Edits to a nanobody modelled against a Myxococcia abasic site processing protein

Target, the abasic site processing protein from Myxococcia: MCGRYTLTCPDENALIANLPFDAFSETRIELRPRYNIAPGQRSPVVYRDGGKLIVADALWGFERSSGGLAINARSETAERTAMFRDAFRSGRCLVPADGFLEWRREGRVNQPYLFRTDDGSLFTMAGLWKEGRYVVLTRDSAGEVEDVHDRMPVILTGERARQWLNEGELSEPPHLTRTAVSARINRIENDDARCIEPLAQGRFEFD

Starting nanobody (both chains numbered sequentially): EVQLVESGGGLVQAGGSLRLSCVASGITSLSFFMAWYRQPPGNERDWVATILGESTLYADSVKGRFTVSRDNAKNTLYLQMNSLEPEDTATYYCWDNDRDIWGQGTLVTVSS

The two are predicted to dock like this:
Amino acid sequence: MCGRYTLTCPDENALIANLPFDAFSETRIELRPRYNIAPGQRSPVVYRDGGKLIVADALWGFERSSGGLAINARSETAERTAMFRDAFRSGRCLVPADGFLEWRREGRVNQPYLFRTDDGSLFTMAGLWKEGRYVVLTRDSAGEVEDVHDRMPVILTGERARQWLNEGELSEPPHLTRTAVSARINRIENDDARCIEPLAQGRFEFD
Amino acid sequence: EVQLVESGGGLVQAGGSLRLSCVASGITSLSFFMAWYRQPPGNERDWVATILGESTLYADSVKGRFTVSRDNAKNTLYLQMNSLEPEDTATYYCWDNDRDIWGQGTLVTVSS
């Protein structure tokens, strides 16, 4: 599950330069470095509307008719699930990120781990967009995520990101590395670089 | 196989309290995003409360009376329900956002 992620690009130009598209028809974003993006918050997404390629801020989560938020859609079922199927067909989006977080229980502690590509570069998560809101697609975990959590976001880079957006085609994730980070990330009010500072090797193991 | 099992429901007088539990099995940790819903007799399922890591959100109808919490060591989500009213009578369900799975529910009946 993706319930927290990072987008630490300093400004709009840095984001645009690292997305796998030559040009955008519109950009409607207010960007600052984000270290602890949580459900119900705004963050940039990439989607098509009437042939236009748009980068815009959207709210994380679809509203349920019963109240509350749905923040993820399972890639295995989203195309046929009532809440998601229309957006799967005509509201696909990409969610830019440079890391995501998952927690592993380690004794009495829920240890957060930051997952990134090998060089820490920007990637996109497959998403669904509807009326200014988005959800992140999930899949069974793979690689370094498997022994932390059983689900992960669907991560796409380069041509694979374009194939999702244009054709709804999904692919296997790139290689990811994991880093233990402090519990500072647990509080959504904390949003600074210390949220994602690596724990030193052995620091977690000291009482 | 991942399962959610609710417990702690029962009959209680108005003004009383109950604590519901939702135990997750077949997983190594509770999901970051979990919620409680309820279905009053003859009605649709309504959202009650959400926990996002350490942050909590509540429906207006239960705010100040209900508290959601988690015990990660036990893979258990809790709903503490205080000052219960007859309108709180419902089957209460635990929901795991990550896995999009529901428990089978626990019935709470609040009598006047």

All structures and effects on binding are estimates from a computational model, and none was measured.

1. The first mutant changed F to L at position 32 in CDR1, where the ring packed against target M1, R4 and W103. It scored about level with the starting design, which remained the working design. L32 kept only the W103 contact, suggesting that the ring's other contacts were dispensable here.

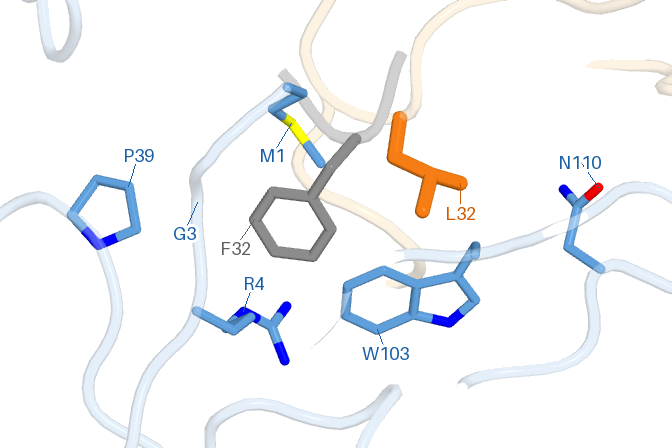
F to L at position 32 near target M1, R4 and W103, with the old side chain gray, the new one orange and target residues blue. In every panel, a dashed line is a polar contact in that particular model; only those that persist from model to model count as bonds in the text.

2. Two edits were combined: S to I at position 55 in CDR2 and D to E at position 98 in CDR3. S55 had touched target I188, while D98 lay against target M1 and H149, hydrogen bonding to H149 near the like-charged E102. The pair was predicted to weaken binding. The model could not place the mutant reliably, and the effects of the two larger side chains could not be separated.

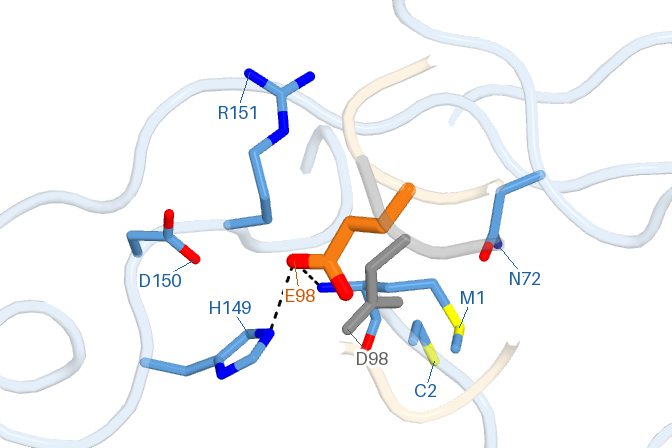
D to E at position 98, with target M1, H149 and D150.

3. This mutant changed N to R at position 97 and D to N at position 98, both in CDR3. N97 had packed against target I71 and hydrogen bonded to target N72, and D98 had bonded to target H149. The mutant scored below the working design. Its binding mode was uncertain; a long arginine may have fitted poorly at 97, but either edit could have been responsible.

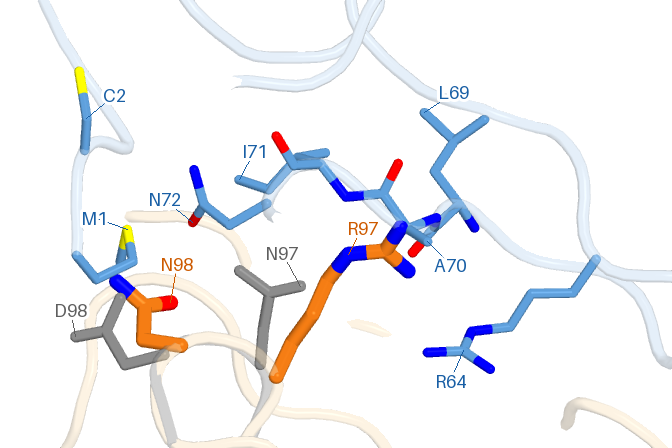
N to R at position 97 and D to N at position 98, laid onto the earlier design's pose, with target M1, I71 and N72.

4. S was changed to R at position 55, where the serine rested against target I188. The edit was expected to reduce affinity. No dependable arrangement emerged, possibly because a bulky, charged side chain was hard to accommodate beside that hydrophobic residue.

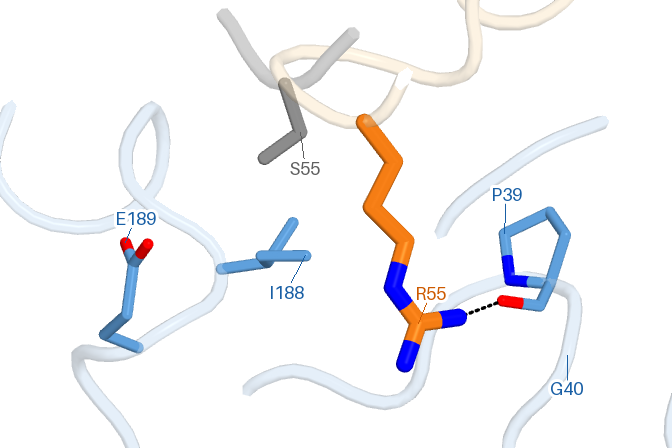
S to R at position 55, with target P39, I188 and E189.

5. In CDR2, E was changed to T at position 54, where the glutamate lay against target N186. This was predicted to destabilize the complex. The nanobody's placement became uncertain, so the loss of either length or charge could have mattered.

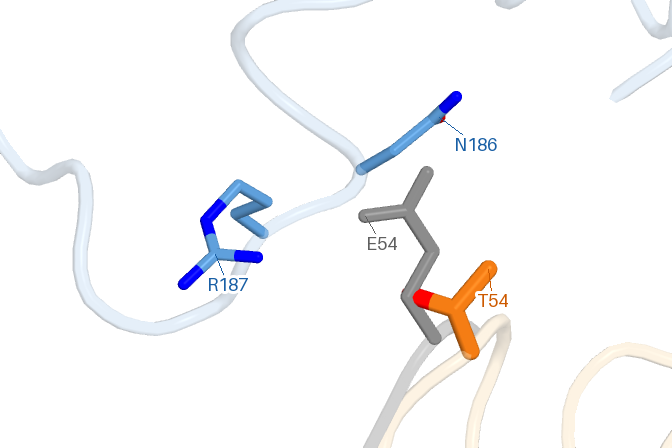
E to T at position 54, laid onto the earlier design's pose, with target N186 and R187.

6. The next mutant paired F to L at position 33 in CDR1 with D to F at position 98. F33 had covered target L69 and I71, and D98 had contacted target M1 and H149. It scored below the working design and had no well-defined binding mode. An aromatic ring may have suited the largely polar surroundings of position 98 poorly, although neither edit was isolated.

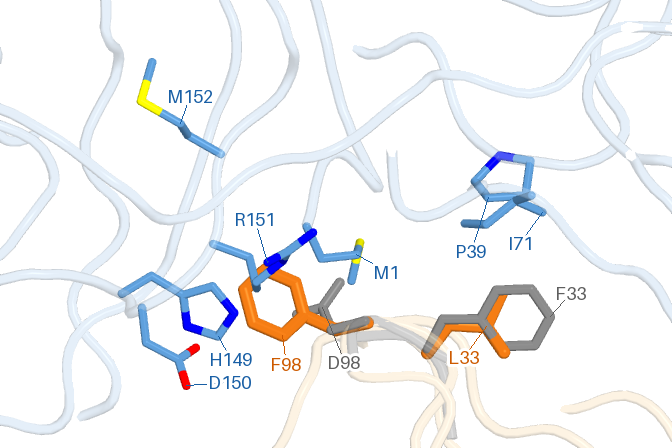
F to L at position 33 and D to F at position 98, laid onto the earlier design's pose, with target M1, I71 and H149.

7. E was changed to Q at position 54, again replacing the residue that touched target N186. Binding was predicted to weaken, and the modelled complex was unreliable. Glutamine matches glutamate in size, so this and the threonine result suggested a role for the negative charge, though the N186 contact did not explain it.

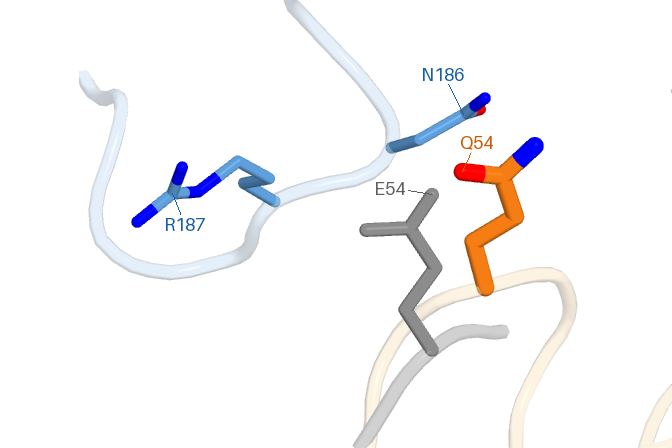
E to Q at position 54, with target N186 and R187.

8. D to N at position 98 was tested alone, altering the side chain that bonded to target H149 near E102. The edit was expected to reduce affinity. No trustworthy contacts could be read. Removing the charge beside E102 was evidently not enough, and this edit might have accounted for the result of mutant 3.

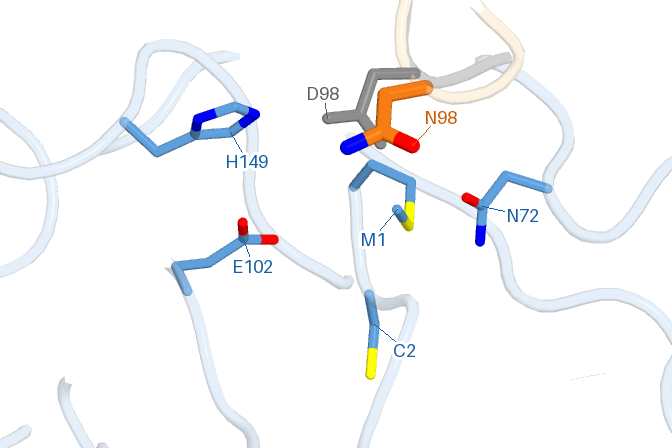
D to N at position 98, with target M1, E102 and H149.

9. F to I at position 33 was combined with S to I at position 55, replacing the residues that met target L69 and I71, and target I188, respectively. The mutant scored below the working design. The model did not settle on a placement, leaving it unclear which branched side chain was the less suitable.

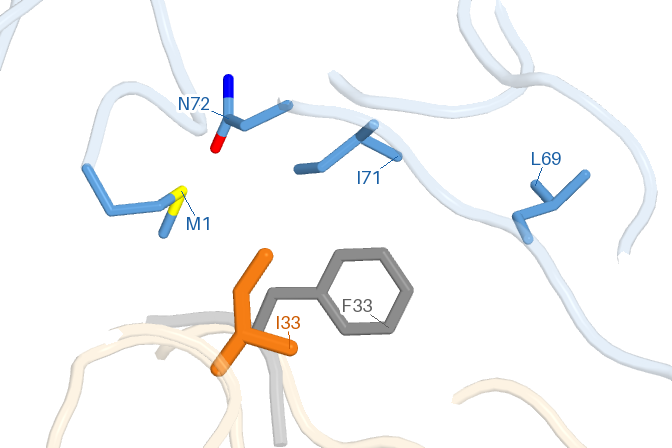
F to I at position 33, with target L69, I71 and N72.

10. In CDR1, T was changed to W at position 28, where the threonine only grazed target R105 and V148. The edit was predicted to strengthen binding greatly, and this mutant became the working design. W28 lay against target V148, H149 and D150, while binder A73 lost a backbone hydrogen bond to target R105. The broad indole ring probably buried loop surface that threonine was too small to cover.

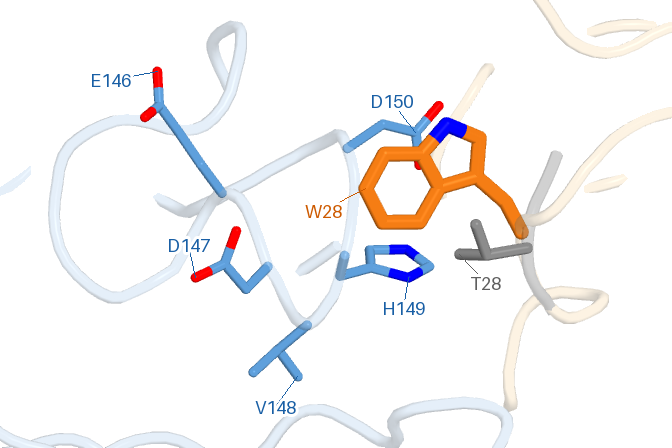
T to W at position 28, with target V148, H149 and D150.

11. R was changed to E at position 99 in CDR3. The arginine had packed against target D150 and formed a salt bridge with it, while its backbone bonded to target R74. The mutant scored far below the working design and could not be positioned with confidence. Reversing the charge presumably turned attraction to D150 into repulsion.

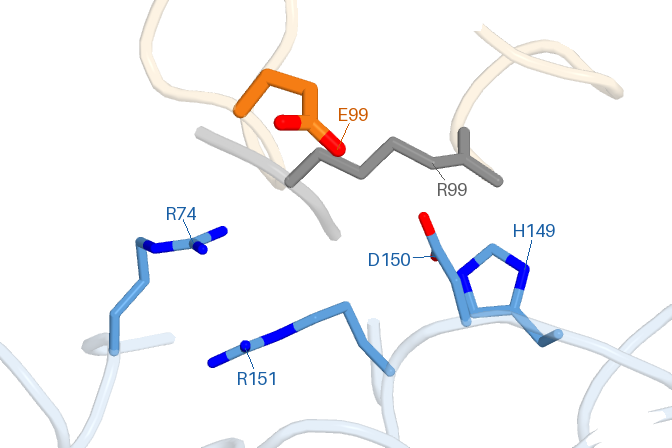
R to E at position 99, with target R74, D150 and R151.

12. This mutant changed W to Y at position 28 and F to T at position 33. W28 had covered target V148 to D150, and F33 in the working design touched target P39 and I71. The pair was predicted to destabilize the complex severely. Y28 kept the loop contacts and added a hydrogen bond to the backbone of target E146, but T33 scarcely reached its partners, and binder N97 lost target I71 and N72. Reduced hydrophobic packing at 33 was a plausible cause, though not an isolated one.

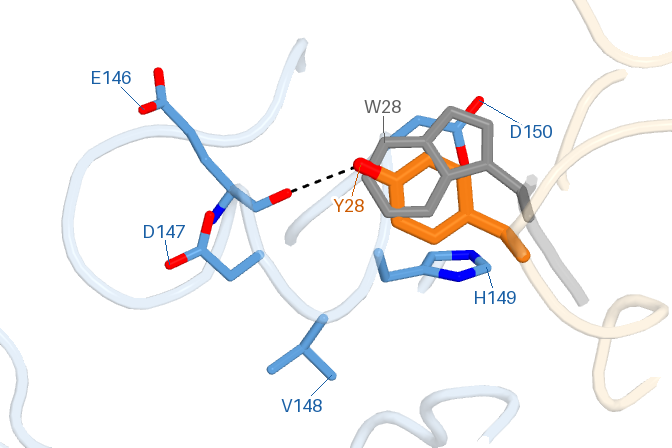
W to Y at position 28, with target E146, V148, H149 and D150.

13. S was changed to G at position 29 in CDR1, where the serine now only brushed target W103, R105, N110 and H149. This was expected to reduce affinity. G29 made no consistent contact, and binder R99 stopped packing against target D150, although binder A73 regained its bond to target R105. Glycine may have made the loop beside W28 too flexible.

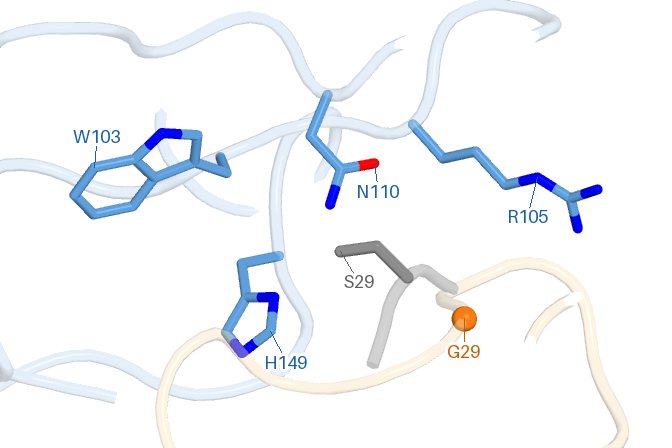
S to G at position 29, with target W103, R105, N110 and H149.

14. S to A at position 29 was combined with F to I at position 33, replacing the serine's light contacts and the ring against target P39 and I71. The mutant scored far below the working design. A29 packed against target R105 and I33 retained both partners, so the contacts did not explain the drop.

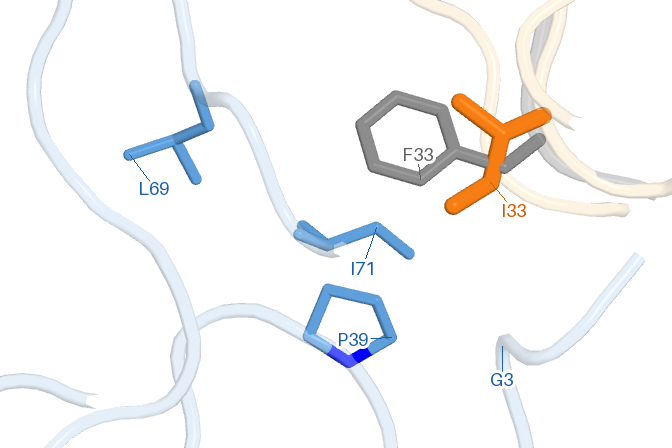
F to I at position 33, with target P39, L69 and I71.

15. D was changed to T at position 98, where the aspartate still touched target M1 and bonded to target H149. Predicted binding was essentially unchanged, and the working design was retained. T98 touched only M1, and binder N97 lost target I71 and N72, while binder F32 and W95 gained target G3 and A70, respectively. These shifts may have offset one another, and the charge at 98 appeared dispensable in this background.

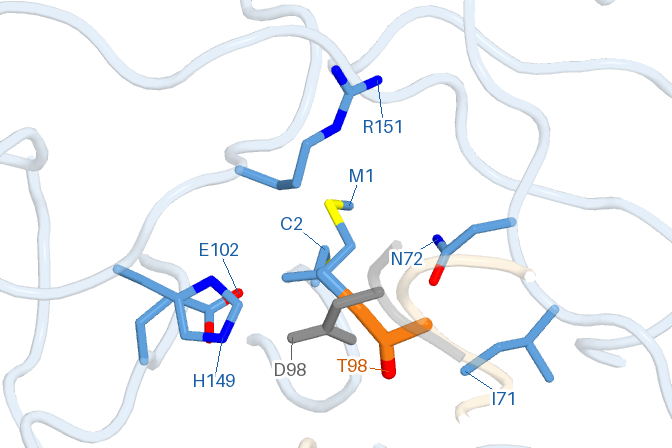
D to T at position 98, with target M1, E102 and H149.

16. Two CDR1 edits followed: I to F at position 27 and S to T at position 29. Both original residues had skimmed target R105, and S29 also target W103, N110 and H149. The pair was predicted to weaken binding. T29 hydrogen bonded to N110, but F27 found no lasting partner. Either edit may have disturbed the loop carrying W28.

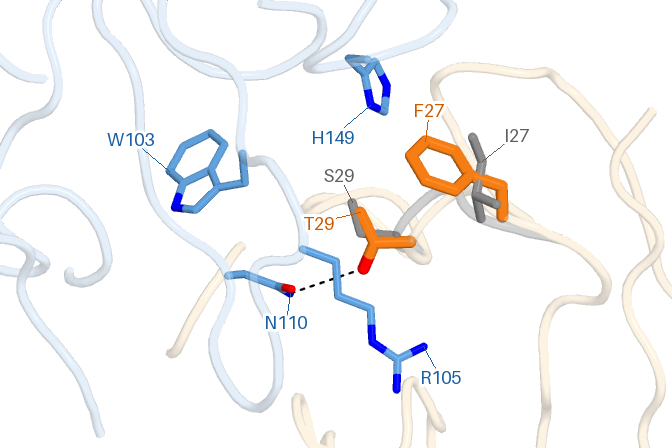
I to F at position 27 and S to T at position 29, with target R105, N110 and H149.

17. F to L at position 33 was combined with D to Q at position 98. F33 had touched target P39 and I71, and D98 target M1 and H149, close to E102. The pair was expected to enhance affinity, and the mutant became the working design. L33 packed along target L69, A70 and I71. Q98 kept the H149 hydrogen bond, added one to the M1 backbone and reached target C2 and R151. Binder S29 gained a bond to H149, binder F32 traded target W103 for G3 and P39, and binder S55 left target I188. A longer, neutral amide probably bridged the site without repelling E102, but leucine's fit could equally have contributed.

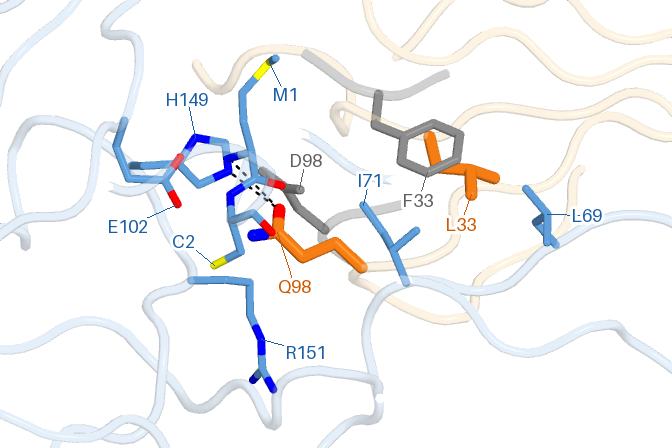
F to L at position 33 and D to Q at position 98, with target M1, C2, L69, I71 and H149.

The best design carried T to W at position 28, F to L at position 33 and D to Q at position 98. It scored far above the starting design, with a confidently modelled interface.

Final nanobody: EVQLVESGGGLVQAGGSLRLSCVASGIWSLSFLMAWYRQPPGNERDWVATILGESTLYADSVKGRFTVSRDNAKNTLYLQMNSLEPEDTATYYCWDNQRDIWGQGTLVTVSS

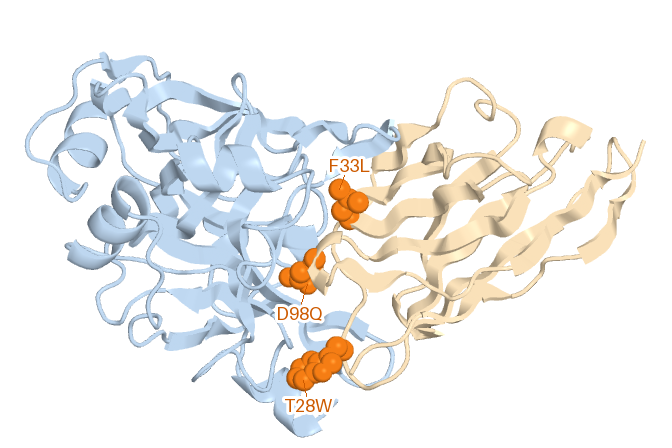
The final complex, with the target pale blue, the binder pale orange and side chains differing from the start as orange spheres.

Against this target, the predictions favored a large aromatic residue at binder position 28, covering the D147 to D150 loop, and a positive residue at 99, facing D150. They also favored leucine at 33, on the target's L69 to I71 stretch, together with glutamine at 98, linking target M1 and H149. Binder Y37, W47, W95 and N97 held the target's R64 to N72 segment in the final model, although only N97 was varied. Position 32 tolerated leucine, while serine at 29 and 55 and glutamate at 54 were best retained.

The predictions argued against a negative charge at 99, glycine at 29, arginine at 55, and threonine or glutamine at 54. Asparagine at 98 fared poorly in the starting background. So did every mutant with threonine or isoleucine at 33, in either background, although each carried a second edit.